# A nanobody against the acidic loop of a heavy-metal-associated domain

The last of three consecutive aspartates stood out at this site, on a loop of a bacterial heavy-metal-associated domain-containing protein. The starting nanobody surrounded it with CDR2, while CDR3 lay against the neighbouring helix and strand. All structures and outcomes here were computed, and none has been checked by experiment.

Target sequence: MLVPKSMCREGDMVKKLELNIEGMSCPHCVQAVRSTLEGLPGVESVLVELSDKKATLDVDDDFDVALAVTAVEETGFSVV

Starting nanobody: QVQLVESGGGLVQAGGSLRLSCAASGFTFEDVGMHWYRQAPGKEREWVAAISSRRGRTHYADSVKGRFTISRDNAKNTVYLQMNSLKPEDTAVYYCNVLLEIAPGRYIHYWGQGTQVTVSS

Computed backbone of the complex, before any changes:
Amino acid sequence: MLVPKSMCREGDMVKKLELNIEGMSCPHCVQAVRSTLEGLPGVESVLVELSDKKATLDVDDDFDVALAVTAVEETGFSVV
Amino acid sequence: QVQLVESGGGLVQAGGSLRLSCAASGFTFEDVGMHWYRQAPGKEREWVAAISSRRGRTHYADSVKGRFTISRDNAKNTVYLQMNSLKPEDTAVYYCNVLLEIAPGRYIHYWGQGTQVTVSS
Repeated sequence: MLVPKSMCREGDMVKKLELNIEGMSCPHCVQAVRSTLEGLPGVESVLVELSDKKATLDVDDDFDVALAVTAVEETGFSVV
Repeated sequence: QVQLVESGGGLVQAGGSLRLSCAASGFTFEDVGMHWYRQAPGKEREWVAAISSRRGRTHYADSVKGRFTISRDNAKNTVYLQMNSLKPEDTAVYYCNVLLEIAPGRYIHYWGQGTQVTVSS
């Protein structure tokens, strides 16, 4: 998988954030979650895995995890 | 133990301003983002504003953009919400909030008691 090239800052640390998400049951749900998370400032990439009920994000070192939780909850799912 | 204590609410006329404060303790304030939510009578709680820990990046719900400003003072462990051009629709209990990781991948919201803001027309 190629790393996105839209922004690369050697002075900023990229961190992995994992969210366990309940309620995702279909591919449309996965797409909704991915789209909303990709739109958040400070998110470099998003992988949503339906079978694992998990979203994995690469985020900058100043990312506020509550933005991601709120975004997921607004699509109708729960972060557990 | 985590404590969040809001203050600064009250009754204000439409078009007026209020500044809310939230004193925080029981966690490393400068390491986490801080948030404001509100809940109007008969409605679900809604997110209002957020501020990041390191660079102070701010985010707002569309309904308050341009009128509300969130800020923080890490030396005082305090987050603020400056509310300008208030409307009757802003009437709600306002809650300070922090989201803390209690285990890998598990996050818990912590809430203050809330402070009432009432905007009269």

Residues are numbered sequentially along each chain, without an antibody numbering scheme. Every edit was made to the binder, and each design was built on and compared with the template, the best design up to that point.

## The acidic loop and the helix beside it

S53F/L99V improved predicted affinity for the target and became the template. In CDR2, Phe53 kept the serine's backbone hydrogen bond to target Asp62 and added packing against that residue. In CDR3, Leu99 had touched Val65, Ala66 and Val69 on the target helix, whereas the shorter valine reached only Ala66. The added packing may have helped, but the two edits were not separated.

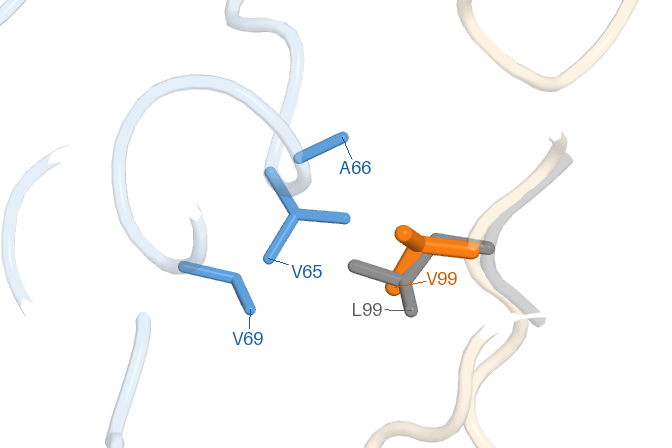
L99V beside target Val65, Ala66 and Val69, with the old side chain gray, the new one orange and the target's residues blue. The close-ups each come from a single predicted structure, whose polar contacts are dashed; some don't hold up in repeat predictions, and the text doesn't count them.

R55K/H109G brought a predicted loss of affinity and was dropped. Lys55 still lay against target Asp62 but lacked the arginine's salt bridges to Asp61 and Asp62, perhaps because lysine cannot span carboxylates as a guanidinium group can. Glycine also removed the hydrogen bond from CDR3's His109 to target Glu73, so either edit could have been responsible.

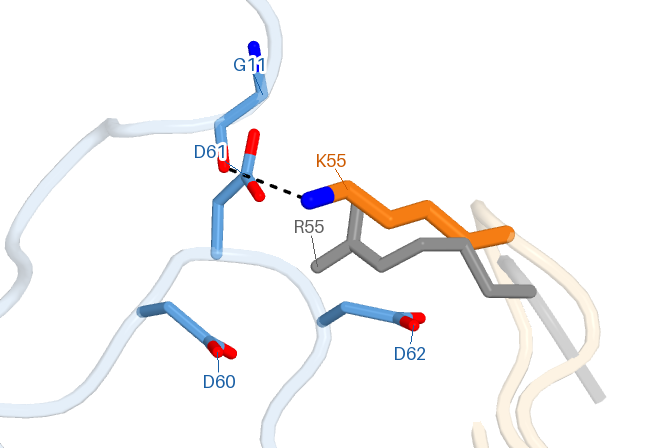
R55K with target Asp60, Asp61 and Asp62.

The S52L/R55N/Y107L variant's predicted affinity fell sharply, and no reliable binding pose emerged. The edits removed Ser52's hydroxyl, which had bonded to target Asp62, along with Arg55's charge. They also replaced CDR3's Tyr107, whose ring had covered a hydrophobic patch formed by target Leu17, Leu19, Val65 and Val69.

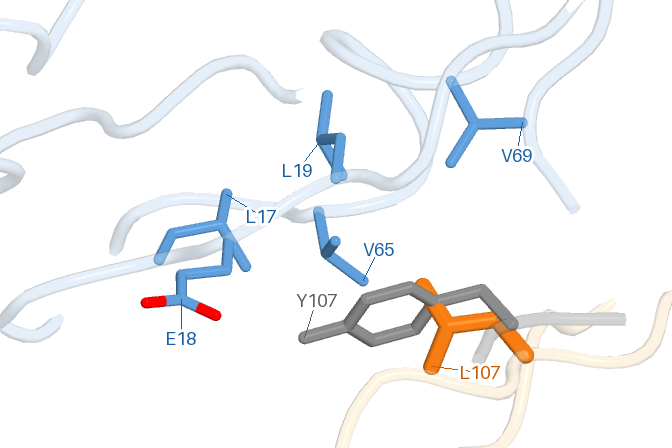
Y107L, laid onto the template's pose, with target Leu17, Leu19, Val65 and Val69.

## The strand and the edges of the site

P104K was a predicted improvement on the template and replaced it. At the tip of CDR3, proline had only grazed target Asn20, and lysine came just within reach of Glu18 and Asn20. Such faint contacts did not explain the gain, although a positive charge near Glu18 or a less constrained backbone might have contributed.

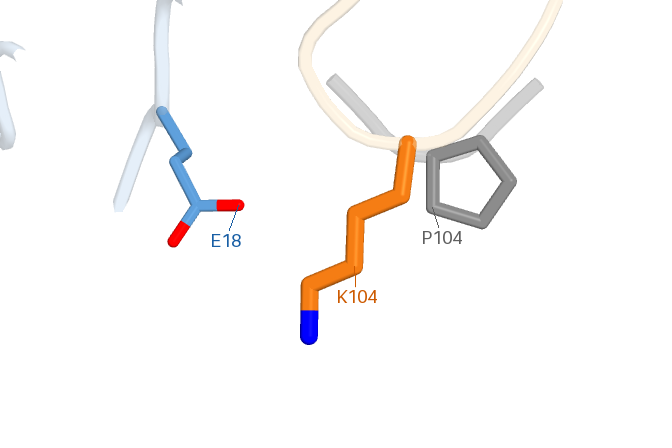
P104K near target Glu18.

F53V weakened predicted affinity and was not kept. Valine retained the backbone hydrogen bond and packing at target Asp62, but its neighbours suffered: Arg54 lost its hydrogen bond to the Asp61 backbone and its packing on Asp62, and Arg55 lost its salt bridge to Asp62. Small gains in CDR3 did not compensate. The aromatic ring probably helped hold CDR2 in position.

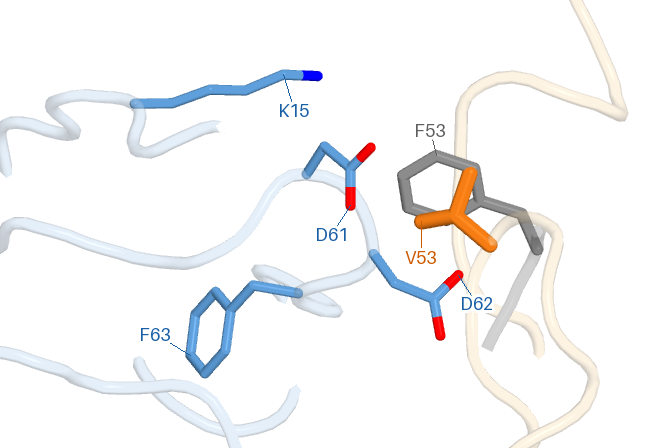
F53V with target Lys15, Asp61, Asp62 and Phe63.

H109K looked neutral for predicted affinity, so the template stood. Histidine had packed against target Val69 and hydrogen-bonded to Glu73, while lysine offered only a salt bridge to Glu73. Either kind of polar partner seemed to suit this glutamate.

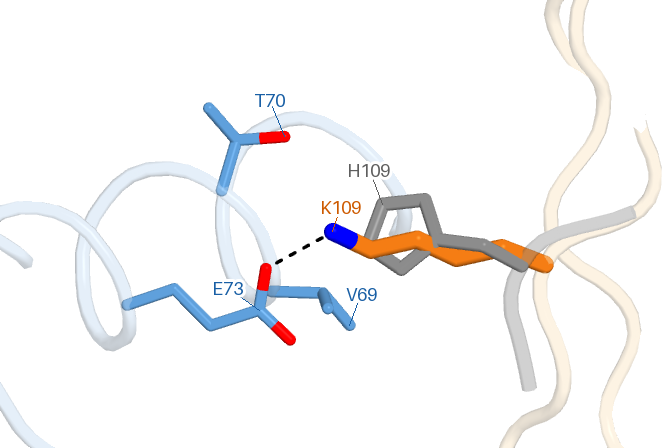
H109K with target Val69, Thr70 and Glu73.

Predicted affinity decreased steeply for R54Q/G105K/Y107N, which the model could not place with confidence. Glutamine took away Arg54's means of pairing with target Asp61. Lysine added bulk at Gly105, whose backbone had bonded to that of target Asn20, and a small polar asparagine replaced the ring on the hydrophobic patch. Any of these could have mattered.

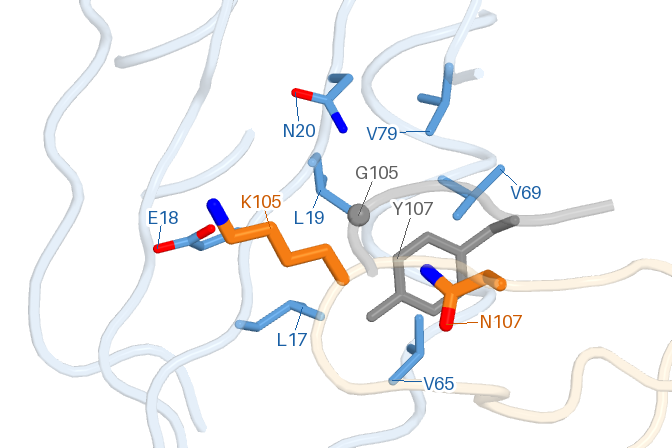
Y107N and G105K with target Leu17, Leu19, Asn20, Val65 and Val69.

## CDR2 and the CDR3 tip

S52N/V99A was a large predicted regression from the template and gave no dependable pose. Ser52 had hydrogen-bonded to target Asp62, and Val99 had rested on target Ala66. Asparagine can donate hydrogen bonds too, but may have been too long for the space, while alanine may have been too short to reach the helix.

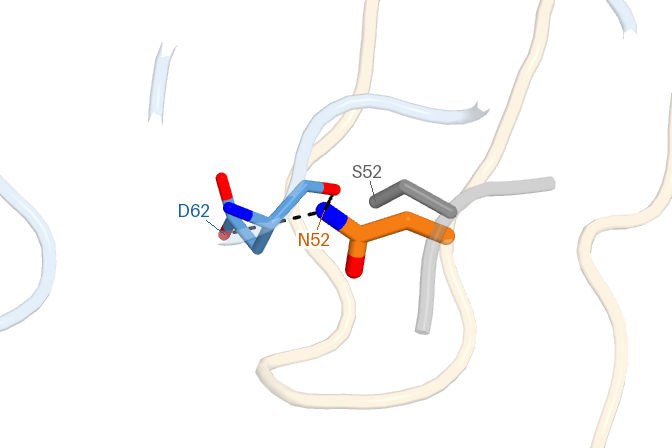
S52N next to target Asp62.

F53I/H59M/R106E greatly weakened predicted affinity, although a pose survived. Ile53 kept the contacts with target Asp62, but Arg54 stopped packing there, as it had with Val53. Met59 added target Leu67 to the histidine's contact with Pro41. Glu106 still touched target Val80 but lost the arginine's hydrogen bond to its backbone. Placing another negative charge against an acidic target may also have been costly.

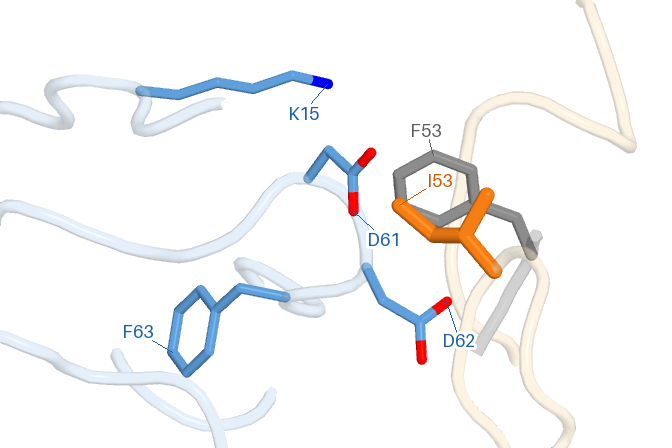
F53I with target Lys15, Asp61, Asp62 and Phe63.

F53D/R55F/G105D carried a heavy predicted loss of affinity, with no trustworthy pose. Asp53 put a carboxylate where phenylalanine had packed on target Asp62, and Phe55 could not replace the arginine's salt bridges to Asp12, Asp61 and Asp62. Asp105 added another acid near target Glu18. Charge repulsion was a plausible cause.

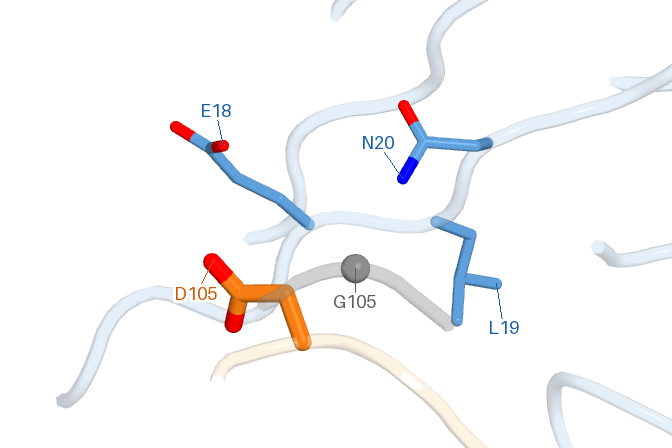
G105D with target Glu18, Leu19 and Asn20.

The G105Y variant's predicted affinity was roughly maintained, and the edit was not adopted. Tyrosine gave up the glycine's backbone pairing with target Asn20 and packed against Glu18 instead. The trade appeared even, suggesting that bulk alone was tolerated at position 105.

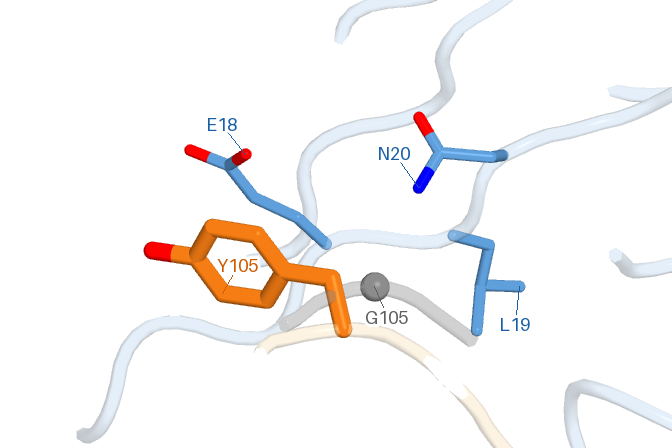
G105Y with target Glu18, Leu19 and Asn20.

## CDR1 and the start of the helix

H35R/G105D fell far behind the template in predicted affinity and had no clear pose. In CDR1, His35 had hydrogen-bonded to target Asp64 and packed on Asp64 and Ala66. Arginine matched the aspartate's charge but may have been too long to fit. Asp105 was also present, so the cause remained open.

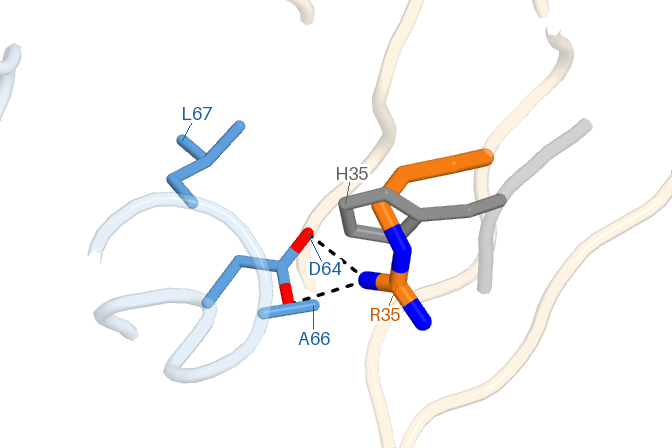
H35R with target Asp64, Ala66 and Leu67.

H35Y/R55F/R57G severely weakened predicted affinity and left the pose uncertain. A larger ring replaced His35 at target Asp64, and CDR2 lost both Arg55 and Arg57, the latter having formed salt bridges with target Asp60 and Asp62. Crowding in CDR1 and less positive charge facing the acidic loop were both possible explanations.

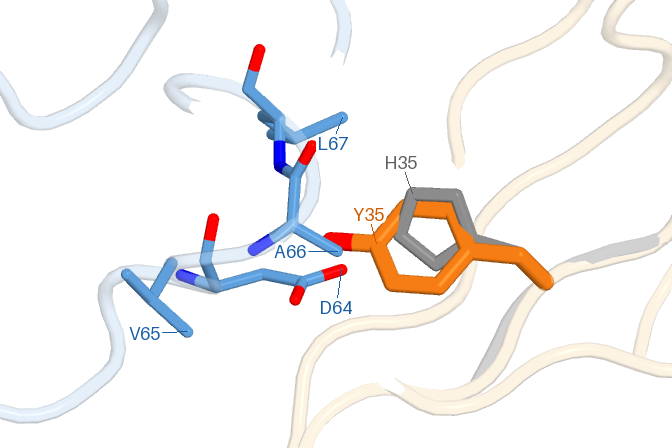
H35Y, laid onto the template's pose, with target Asp64, Val65, Ala66 and Leu67.

G33S/S52D/R55K showed a large predicted drop in affinity, again without a credible pose. Gly33 in CDR1 had scarcely reached target Asp64, so serine displaced little. Asp52, however, set a negative charge where a hydroxyl had bonded to target Asp62, and Lys55 repeated a swap that had earlier come with lost salt bridges.

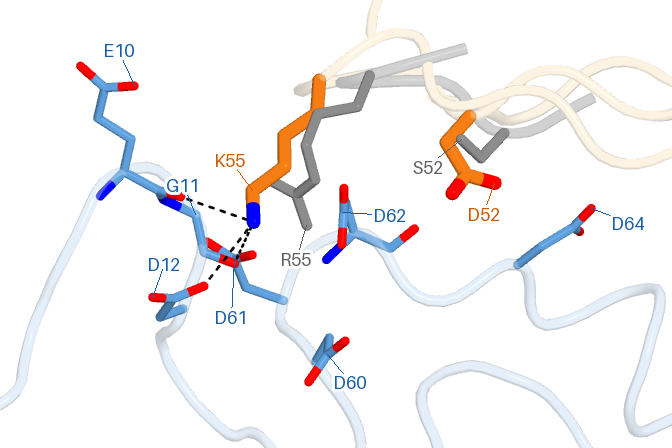
R55K and S52D with target Asp12, Asp60, Asp61, Asp62 and Asp64.

## Around the aspartates and the hydrophobic patch

The R54K/R57I/R106T variant's predicted affinity increased, making it the template. Lys54 kept its packing on target Asp61 and Asp62, but lost the Asp61 salt bridge and sat near the like charge of target Lys15. Ile57 gave up the salt bridges to Asp60 and Asp62, while Arg55 picked up one to Asp60. Thr106 preserved the packing and hydrogen bond at target Val80. The contacts did not account for the gain, but these three arginines were evidently replaceable.

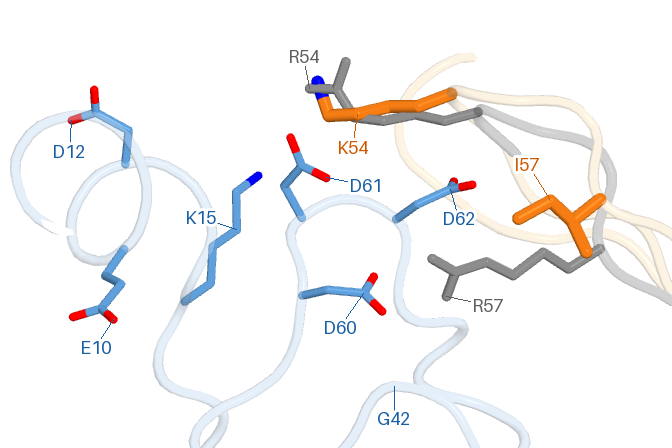
R54K and R57I with target Lys15, Asp60, Asp61 and Asp62.

G33R/S52T/Y107E was a major predicted step back from the template and yielded no convincing pose. Arginine introduced a long side chain near target Asp64, and threonine added a methyl group beside Ser52's bond to Asp62. Glu107 put a charge where tyrosine had covered target Leu17, Val65, Val69 and Val79, probably a poor match for that nonpolar surface.

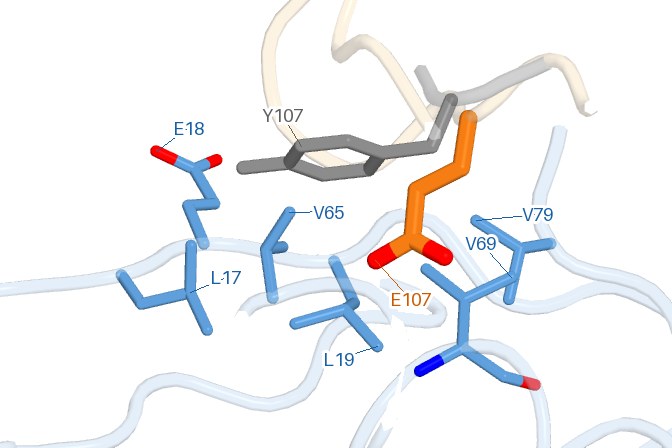
Y107E, laid onto the template's pose, with target Leu17, Val65, Val69 and Val79.

K54R/V99L/K104R weakened predicted affinity by a wide margin and was discarded. Each edit looked locally helpful: Arg54 regained the salt bridge to target Asp61, Leu99 reached Val65 again, and Arg104 formed a salt bridge with Glu18, where lysine had only packed. Elsewhere, however, Tyr107 traded target Val69 and Val79 for Leu19, and His109 lost its bond to Glu73. The larger side chains may have shifted CDR3 along the helix.

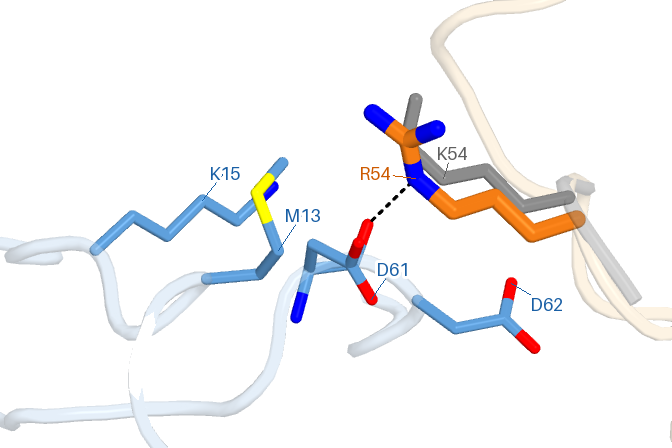
K54R with target Lys15, Asp61 and Asp62.

G33H/L100V/I108P brought a predicted gain in affinity and was carried forward. Where glycine had hardly met the target, His33 hydrogen-bonded to the backbone of Asp62 and packed on Asp62, Phe63 and Asp64. Positions 100 and 108 in CDR3 made no lasting target contact before or after. His33 offered the most direct explanation, though the other edits might have helped by shaping CDR3.

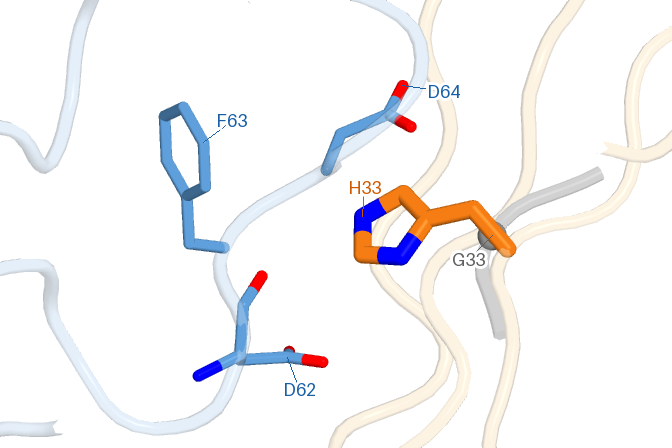
G33H with target Asp62, Phe63 and Asp64.

## What the predictions favor

The best design overall combined S53F/L99V, P104K, R54K/R57I/R106T and G33H/L100V/I108P. Its predicted affinity was far better than the starting nanobody's, and its interface was modelled with confidence.

Final nanobody: QVQLVESGGGLVQAGGSLRLSCAASGFTFEDVHMHWYRQAPGKEREWVAAISFKRGITHYADSVKGRFTISRDNAKNTVYLQMNSLKPEDTAVYYCNVVVEIAKGTYPHYWGQGTQVTVSS

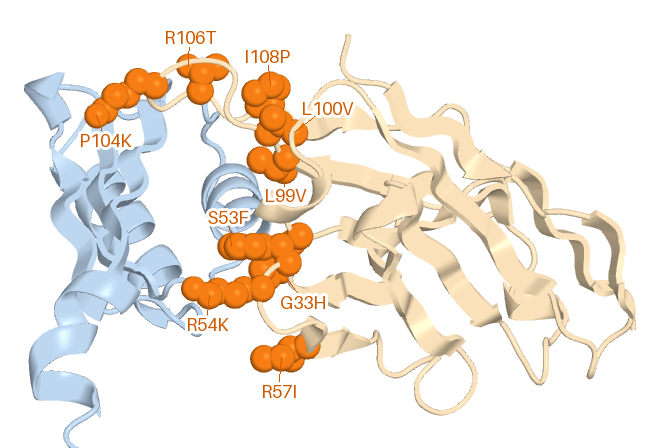
The final complex, with the target pale blue, the binder pale orange and side chains that differ from the start shown as orange spheres.

At the acidic loop, the predictions favored enclosing target Asp62 with a small hydroxyl at binder position 52, an aromatic ring at 53 and arginine at 55. Lys54 paired with target Asp61 in the final model, and histidines at 33 and 35 extended the contact to Phe63, Asp64 and Ala66.

Along the helix and strand, they favored Tyr107 over target Leu17, Leu19, Val65 and Val69, with a compact valine at binder position 99. Lysine at 104 suited Glu18 and Asn20, and position 105 accepted glycine or tyrosine. Threonine at 106 served the Val80 backbone, while histidine or lysine at 109 served Glu73.

Every design that replaced binder His35, Ser52, Arg55 or Tyr107 had worse predicted affinity, although none of those edits was tested alone. The same held for designs that added acidic side chains. The predictions argued for avoiding those changes, keeping the ring at position 53, and distrusting extra salt bridges that came at the expense of CDR3's fit on the helix.